The binder covers a surface made of short strands and the loops around them: the target's N-terminal segment, a loop rich in glycine and serine, and a strand nearer the C-terminus. The target is a DUF1540 domain-containing protein from an unclassified Candidatus Epulonipiscium. The binder is an antibody Fv, its heavy and light chains each numbered sequentially. All structures and effects on binding here come from prediction, and none from laboratory measurement.

Target: MPRLICNVDTCGHHYDSLCGLNSIGITGSSATTDSETKCSNFITYAGASNSMTGGSLNLDVQCQAVNCTHNERQKCQADFISIAGINAFTESDTECSGFCPK

Starting design, our initial lead: VH: QVQLQQSGAELARPGASVKLSCKASGYTFTDYNISWVKQRTGQGLEWIGENAIYYGHVYHNEKFRGKATLTADKSSSTAYVQLSSLTSEDSAVYFCARLNNEYALDYWGQGTLVTVSA VL: DVLMTQTPLSLPVSLGDQASISCRSSQSLLDSDGDNLLEWYLQKPGQSPKLLIYKASNRFSGVPDRFSGSGSGTDFTLKISRVEAEDLGVYYCFQNDYLPATFGGGTKLEIK

## Step 1: heavy 103, light 96

Introduced into this binder, heavy Tyr103Thr/light Asn96Ser is a predicted setback for binding. Heavy Tyr103 hydrogen-bonds to the backbone of target Met1 and Asp79 and packs against Arg3, Asn58, Asp79 and Phe80; threonine only grazes Arg3 and Asn58. Light Ser96 keeps the backbone hydrogen bond to target Arg3 but loses the side-chain one. Either shortening could be responsible.

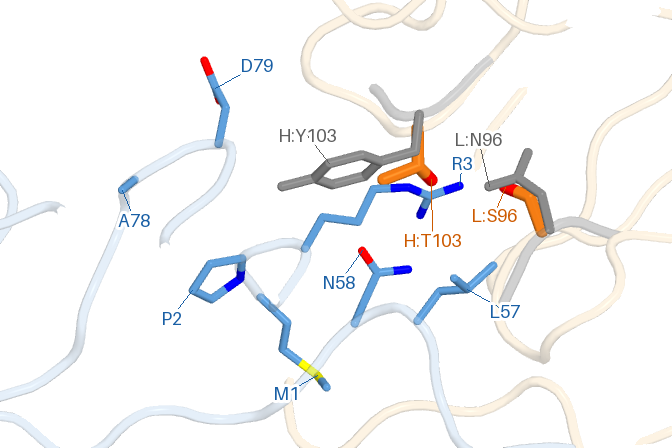
Heavy Tyr103Thr/light Asn96Ser near target Met1, Arg3 and Asp79, with old side chains gray, new ones orange and target residues blue. In every panel, a dashed line is a polar contact in that particular model; the text follows the consensus of the predictions, so the two can differ.

## Step 2: heavy 101

What heavy Asn101Arg produces in the model is essentially unaltered binding. Arginine keeps asparagine's packing against target Asp79 and adds a salt bridge, while heavy Tyr55 loses touch with target Ser97. The charge pair may barely repay the cost of shedding water.

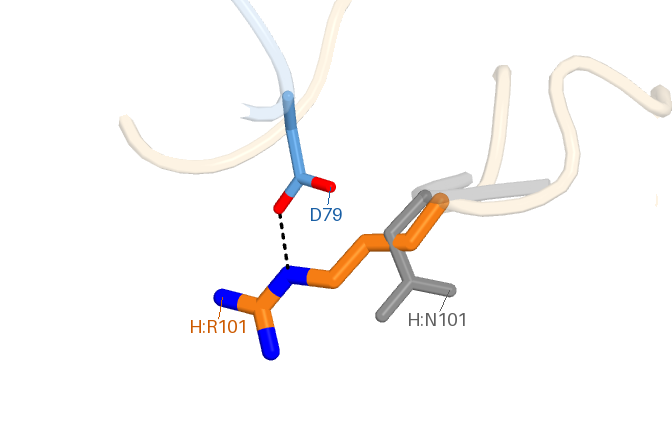
Heavy Asn101Arg beside target Asp79.

## Step 3: heavy 55, light 98

Heavy Tyr55Asn/light Tyr98Gln is predicted to strongly disfavor complex formation. Heavy Tyr55 lies across target Ile5, Phe80, Ile81, Ser82 and Ser97, hydrogen-bonding to the Phe80 backbone. Asparagine retains almost none of this, and the pose shifts. Light Gln98 trades packing on target Ser56 for a hydrogen bond. The lost heavy-chain ring is the likelier cause, though it is not tested alone.

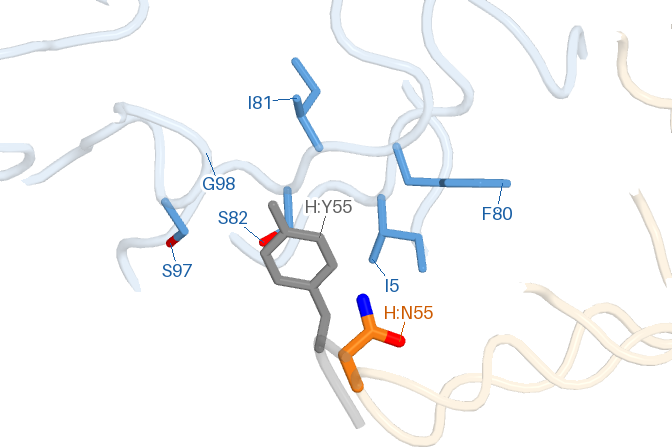
Heavy Tyr55Asn against target Ile5, Phe80, Ile81 and Ser82.

## Step 4: light 32 and 96

In this binder, light Ser32Thr/Asn96Tyr is a large predicted setback. No reliable pose emerges, so the new contacts are unknown. Light Ser32 only brushes the target, whereas Asn96 hydrogen-bonds to target Arg3, where a bulky ring may not fit.

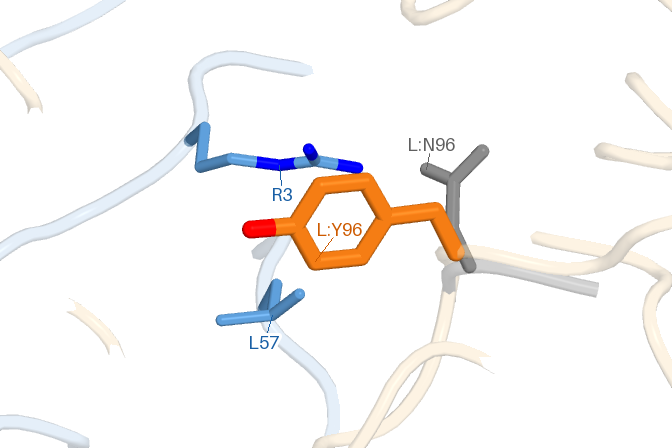
Light Asn96Tyr with target Arg3 and Leu57.

## Step 5: light 98

What light Tyr98Lys produces is much the same predicted binding. A hydrogen bond to target Ser56 replaces the ring's packing there, suggesting that this position does not need an aromatic residue.

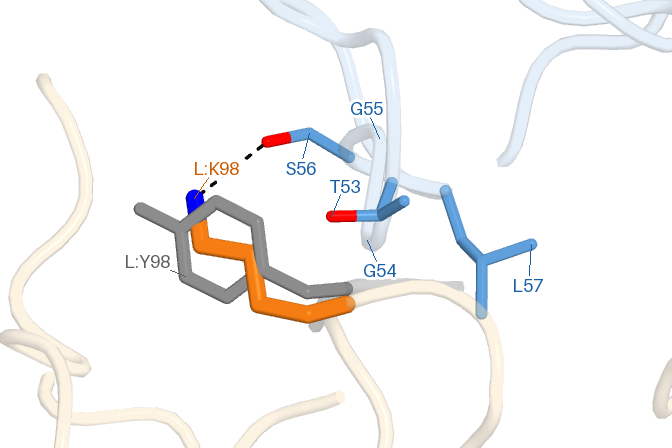
Light Tyr98Lys along the target loop from Thr53 to Leu57.

## Step 6: heavy 59

Heavy Tyr59Trp favors complex formation in the model. Tyrosine packs on target Ile5, Leu18 and Leu57 and hydrogen-bonds to the Leu4 backbone. Tryptophan gives up that bond but extends the packing to Arg3 and Leu4, so its broader ring probably covers this hydrophobic patch better. Light Asp97 also gains a hydrogen bond to target Ser56. This design becomes the current lead.

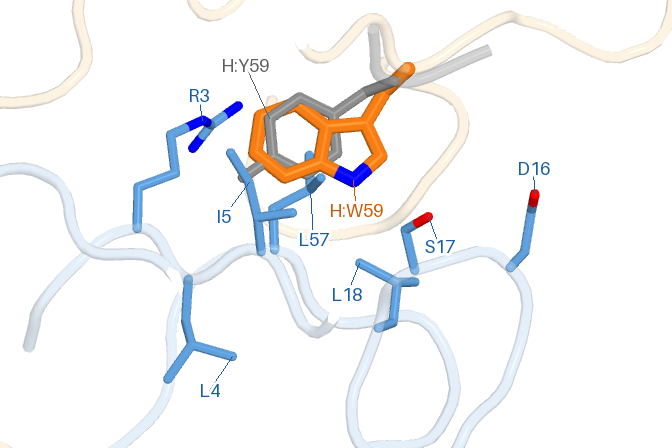
Heavy Tyr59Trp among target Arg3, Leu4, Ile5, Leu18 and Leu57.

## Step 7: heavy 57 and 101

Introduced into the current lead, heavy His57Gly/Asn101Arg is a predicted improvement, and both mutations are carried forward. Glycine gives up histidine's packing on target Ile5 and Ser17, but its neighbors take over: heavy Ala52 meets Ile5, and heavy Trp59 packs on Ser17 and hydrogen-bonds to its backbone. A few other contacts lapse, including heavy Tyr55 with target Ile5.

Heavy Arg101 again pairs with target Asp79. Its earlier neutrality hints that the room left by glycine matters, although that test preceded heavy Trp59.

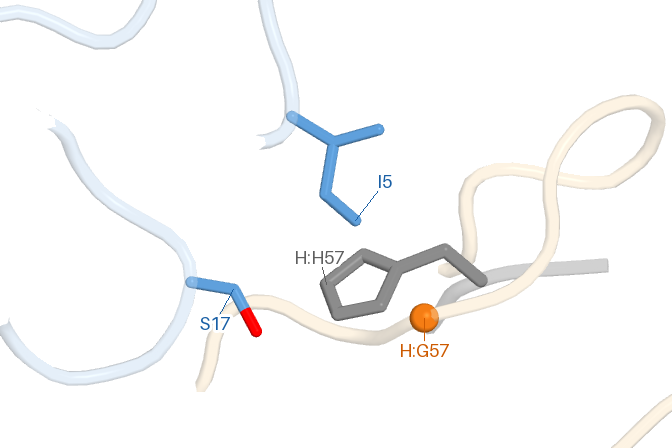
Heavy His57Gly beside target Ile5 and Ser17.

## Step 8: light 96 and 98

What light Asn96Trp/Tyr98Pro produces is weaker predicted binding. Tryptophan packs on target Arg3 and Asn58 but loses both hydrogen bonds to Arg3. Proline, like the tyrosine in the current lead, makes only glancing contact. Backbone hydrogen bonds from light Asp97 to target Leu57 and light Leu99 to target Gly55 also vanish, so either mutation may distort the loop.

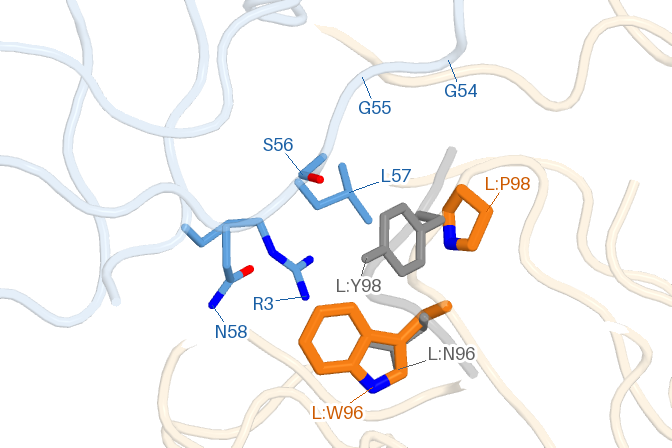
Light Asn96Trp/Tyr98Pro near target Arg3, Gly55, Leu57 and Asn58.

## Step 9: heavy 50

Heavy Glu50Trp is expected to strongly disfavor complex formation. Glutamate forms a salt bridge with target Arg3; with tryptophan, the model finds no convincing arrangement. Lost charge pairing and added bulk are both plausible causes.

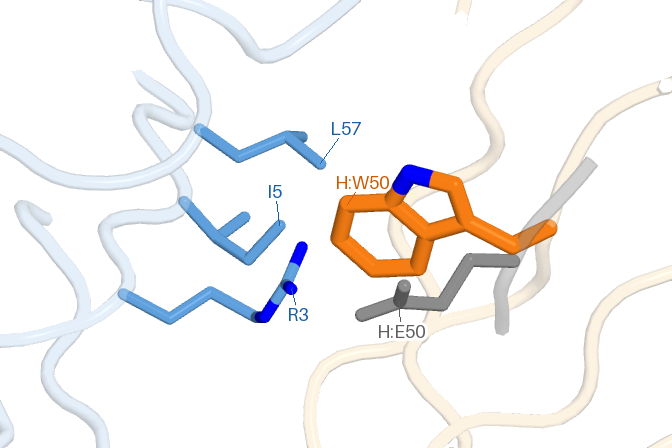
Heavy Glu50Trp with target Arg3, Ile5 and Leu57.

## Step 10: heavy 31 and 57

Placed in the current lead, heavy Asp31Asn/Gly57Arg is a modelled setback for binding. Heavy residue 31 only skims target Phe80 in either form. Arginine, unlike glycine, packs on target Ile5 and Asn7 and hydrogen-bonds to Asn7 and Ser17. These added contacts do not explain the decline, though the loop may prefer glycine's flexibility.

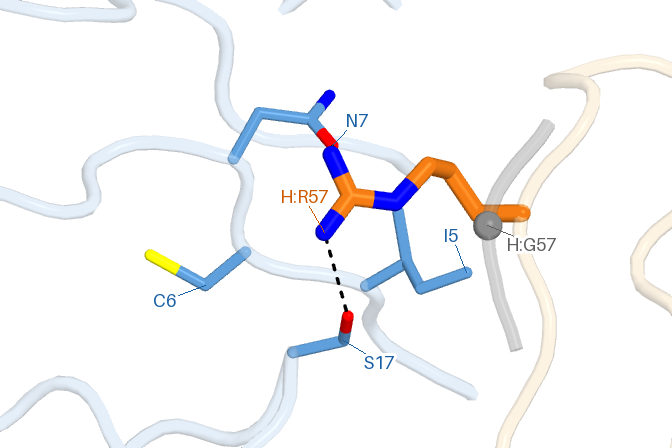
Heavy Gly57Arg near target Ile5, Asn7 and Ser17.

## Step 11: light 96

What light Asn96Gln produces is practically unchanged predicted binding. The longer amide keeps both hydrogen bonds to target Arg3, which the serine and tryptophan variants did not.

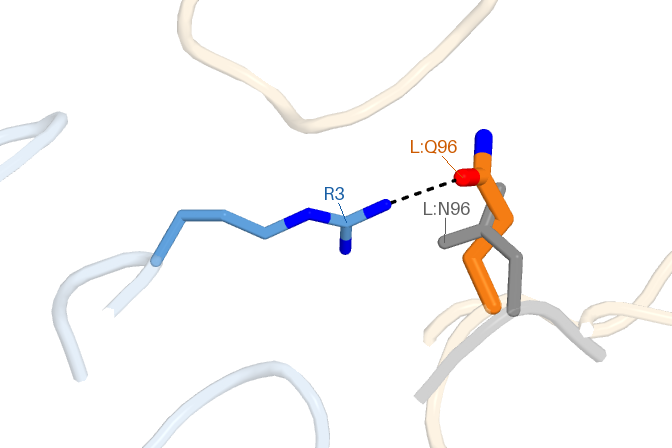
Light Asn96Gln beside target Arg3.

## Step 12: light 97 and 99

Light Asp97Gln/Leu99Ala is computed to favor complex formation, and the pair joins the current lead. Glutamine preserves the hydrogen bonds to the backbone of target Leu57 and Asn58. Alanine still packs on target Leu18 and Leu57 and keeps the backbone bond to Gly55. The only new contact is light Leu37 against target Asn58, so the contacts explain little, and neither mutation can take the credit alone.

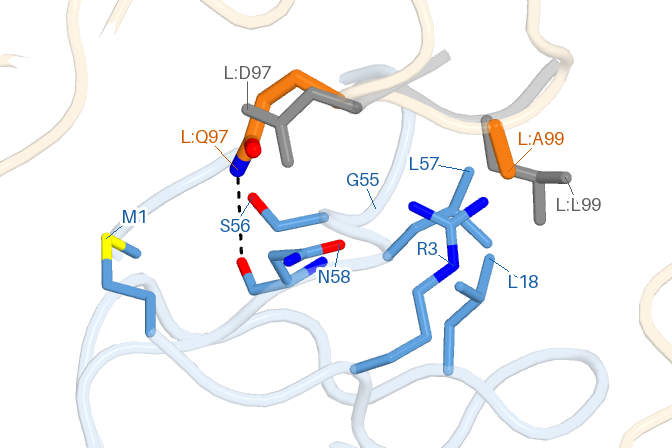
Light Asp97Gln/Leu99Ala beside target Leu18, Gly55, Leu57 and Asn58.

## Step 13: heavy 50 and 55

Introduced together, heavy Glu50Ile/Tyr55Gly is a severe predicted setback, leaving no trustworthy pose. The pair removes both the acid that meets target Arg3 and the ring covering target Phe80, Ile81, Ser82, Ser97 and Gly98. Earlier steps suggest that either loss could be costly.

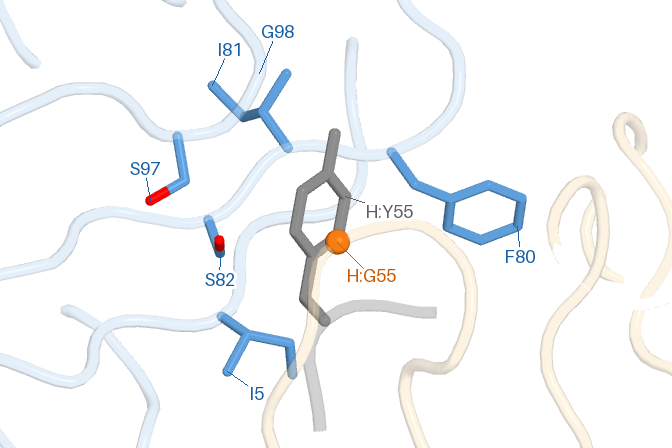
Heavy Tyr55Gly opposite target Phe80, Ile81, Ser82 and Ser97.

## Step 14: light 32 and 33

What light Ser32Ala/Asp33Phe produces in the model is weaker binding. Alanine packs on target Asp60, which serine only brushes. Phenylalanine packs on target Met1, Lys75 and Gln77, but forfeits aspartate's salt bridge to Lys75 and hydrogen bond to the Met1 backbone. Those polar bonds may be worth more than relief from the like charge of target Asp60.

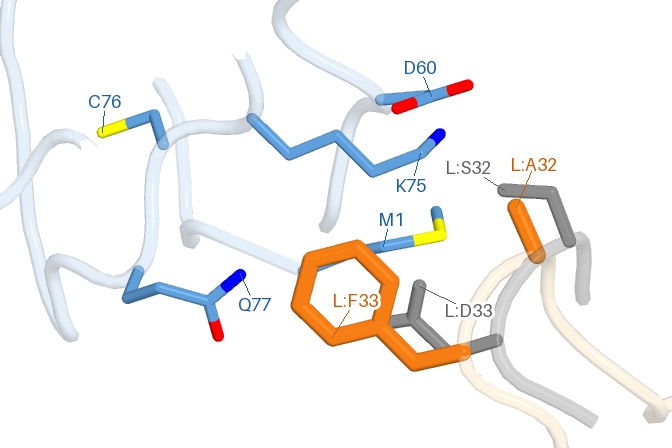
Light Ser32Ala/Asp33Phe near target Met1, Asp60, Lys75 and Gln77.

## Step 15: heavy 100

Heavy Asn100Ser is predicted to leave complex formation largely unaffected. Both small polar side chains scarcely reach target Phe80, so little is at stake.

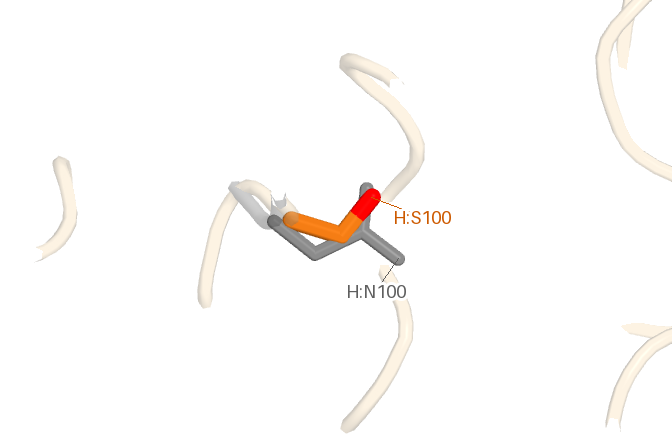
Heavy Asn100Ser, with no target residue close enough to be drawn.

## Step 16: heavy 33

In the current lead, heavy Asn33Ser is a predicted setback. Serine still packs on target Phe80, but heavy Tyr103 loses that contact, heavy Trp59 loses its hydrogen bond to target Ser17, and light Leu37 leaves target Asn58. New hydrogen bonds to target Tyr15 and Asp16 apparently do not compensate. Asparagine may help hold its neighbors in place.

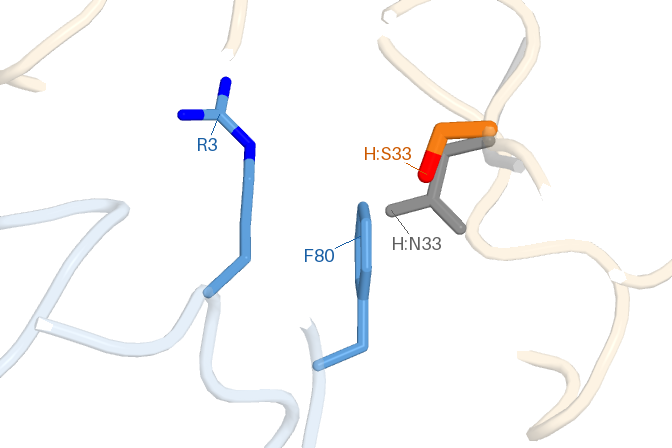
Heavy Asn33Ser near target Arg3 and Phe80.

## Step 17: heavy 55 and 103

What heavy Tyr55His/Tyr103Leu produces is weaker computed binding. Histidine keeps most of tyrosine's packing and hydrogen-bonds to the target Phe80 backbone. Leucine still packs on target Arg3 and Asn58, but loses Asp79, Phe80 and both hydrogen bonds to the target backbone. As in step 1, this points toward heavy Tyr103 without isolating it.

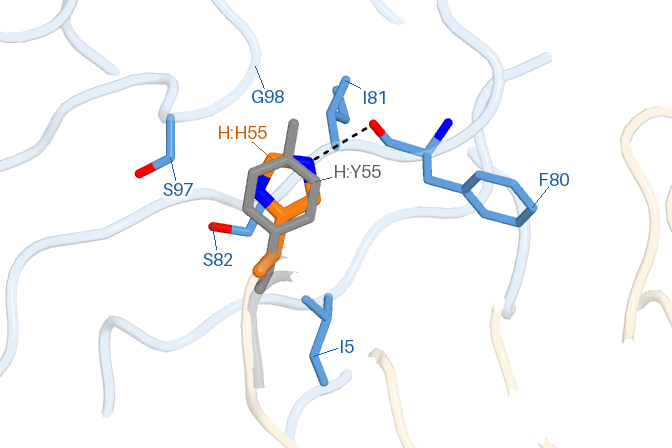
Heavy Tyr55His against target Phe80, Ile81, Ser82 and Ser97.

## Step 18: heavy 52 and 100

Heavy Ala52Thr/Asn100Leu is expected to disfavor complex formation. Threonine packs on target Ile5 as alanine does, and leucine has no lasting target contact. Nearby contacts reshuffle: heavy Val58 loses its backbone bond to target Ser17, and heavy Tyr103 stops packing on target Asp79 and Phe80. The added bulk may displace these neighbors.

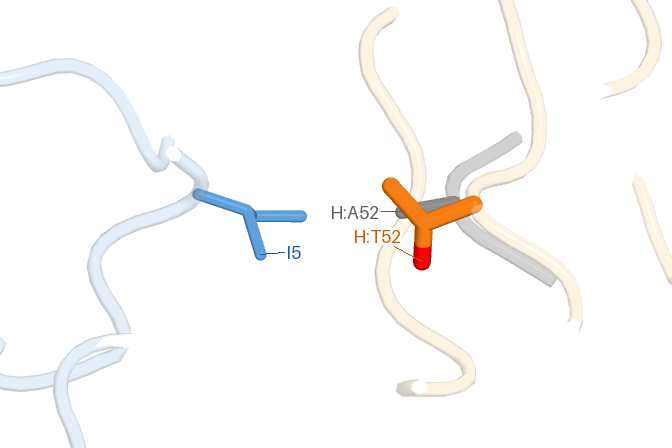
Heavy Ala52Thr beside target Ile5.

## The resulting design

The best design is the lead from step 12, carrying heavy His57Gly/Tyr59Trp/Asn101Arg and light Asp97Gln/Leu99Ala. It is predicted to bind far better than the starting design, with a confidently modelled interface.

Final design: VH: QVQLQQSGAELARPGASVKLSCKASGYTFTDYNISWVKQRTGQGLEWIGENAIYYGGVWHNEKFRGKATLTADKSSSTAYVQLSSLTSEDSAVYFCARLNREYALDYWGQGTLVTVSA VL: DVLMTQTPLSLPVSLGDQASISCRSSQSLLDSDGDNLLEWYLQKPGQSPKLLIYKASNRFSGVPDRFSGSGSGTDFTLKISRVEAEDLGVYYCFQNQYAPATFGGGTKLEIK

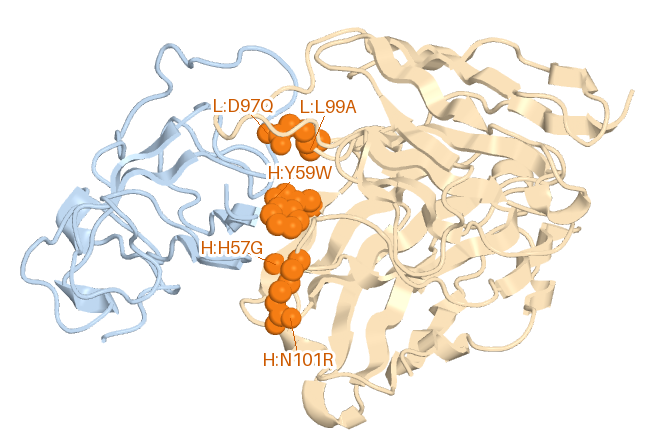
The final complex, with the target pale blue, the binder pale orange and side chains that differ from the start as orange spheres.

## What this target wants

Around target Arg3, the predictions favor an acid at heavy 50 and an amide at light 96. They favor tryptophan at heavy 59 over target Ile5, Leu18 and Leu57, with small neighbors at heavy 52 and 57. Near target Asp79 and Phe80, they favor tyrosines at heavy 55 and 103 and asparagine at heavy 33.

In the favored design, light Asp33 pairs with target Lys75, while light Gln97 and Ala99 hold the target's Gly55 to Asn58 loop through backbone hydrogen bonds. Light 98 tolerates lysine, heavy 100 serine, and heavy 101 either asparagine or arginine.

The predictions argue against hydrophobic replacements for heavy Glu50 or light Asp33, rings at light 96, and shrinking the tyrosines at heavy 55 and 103, although most of these warnings rest on paired mutations.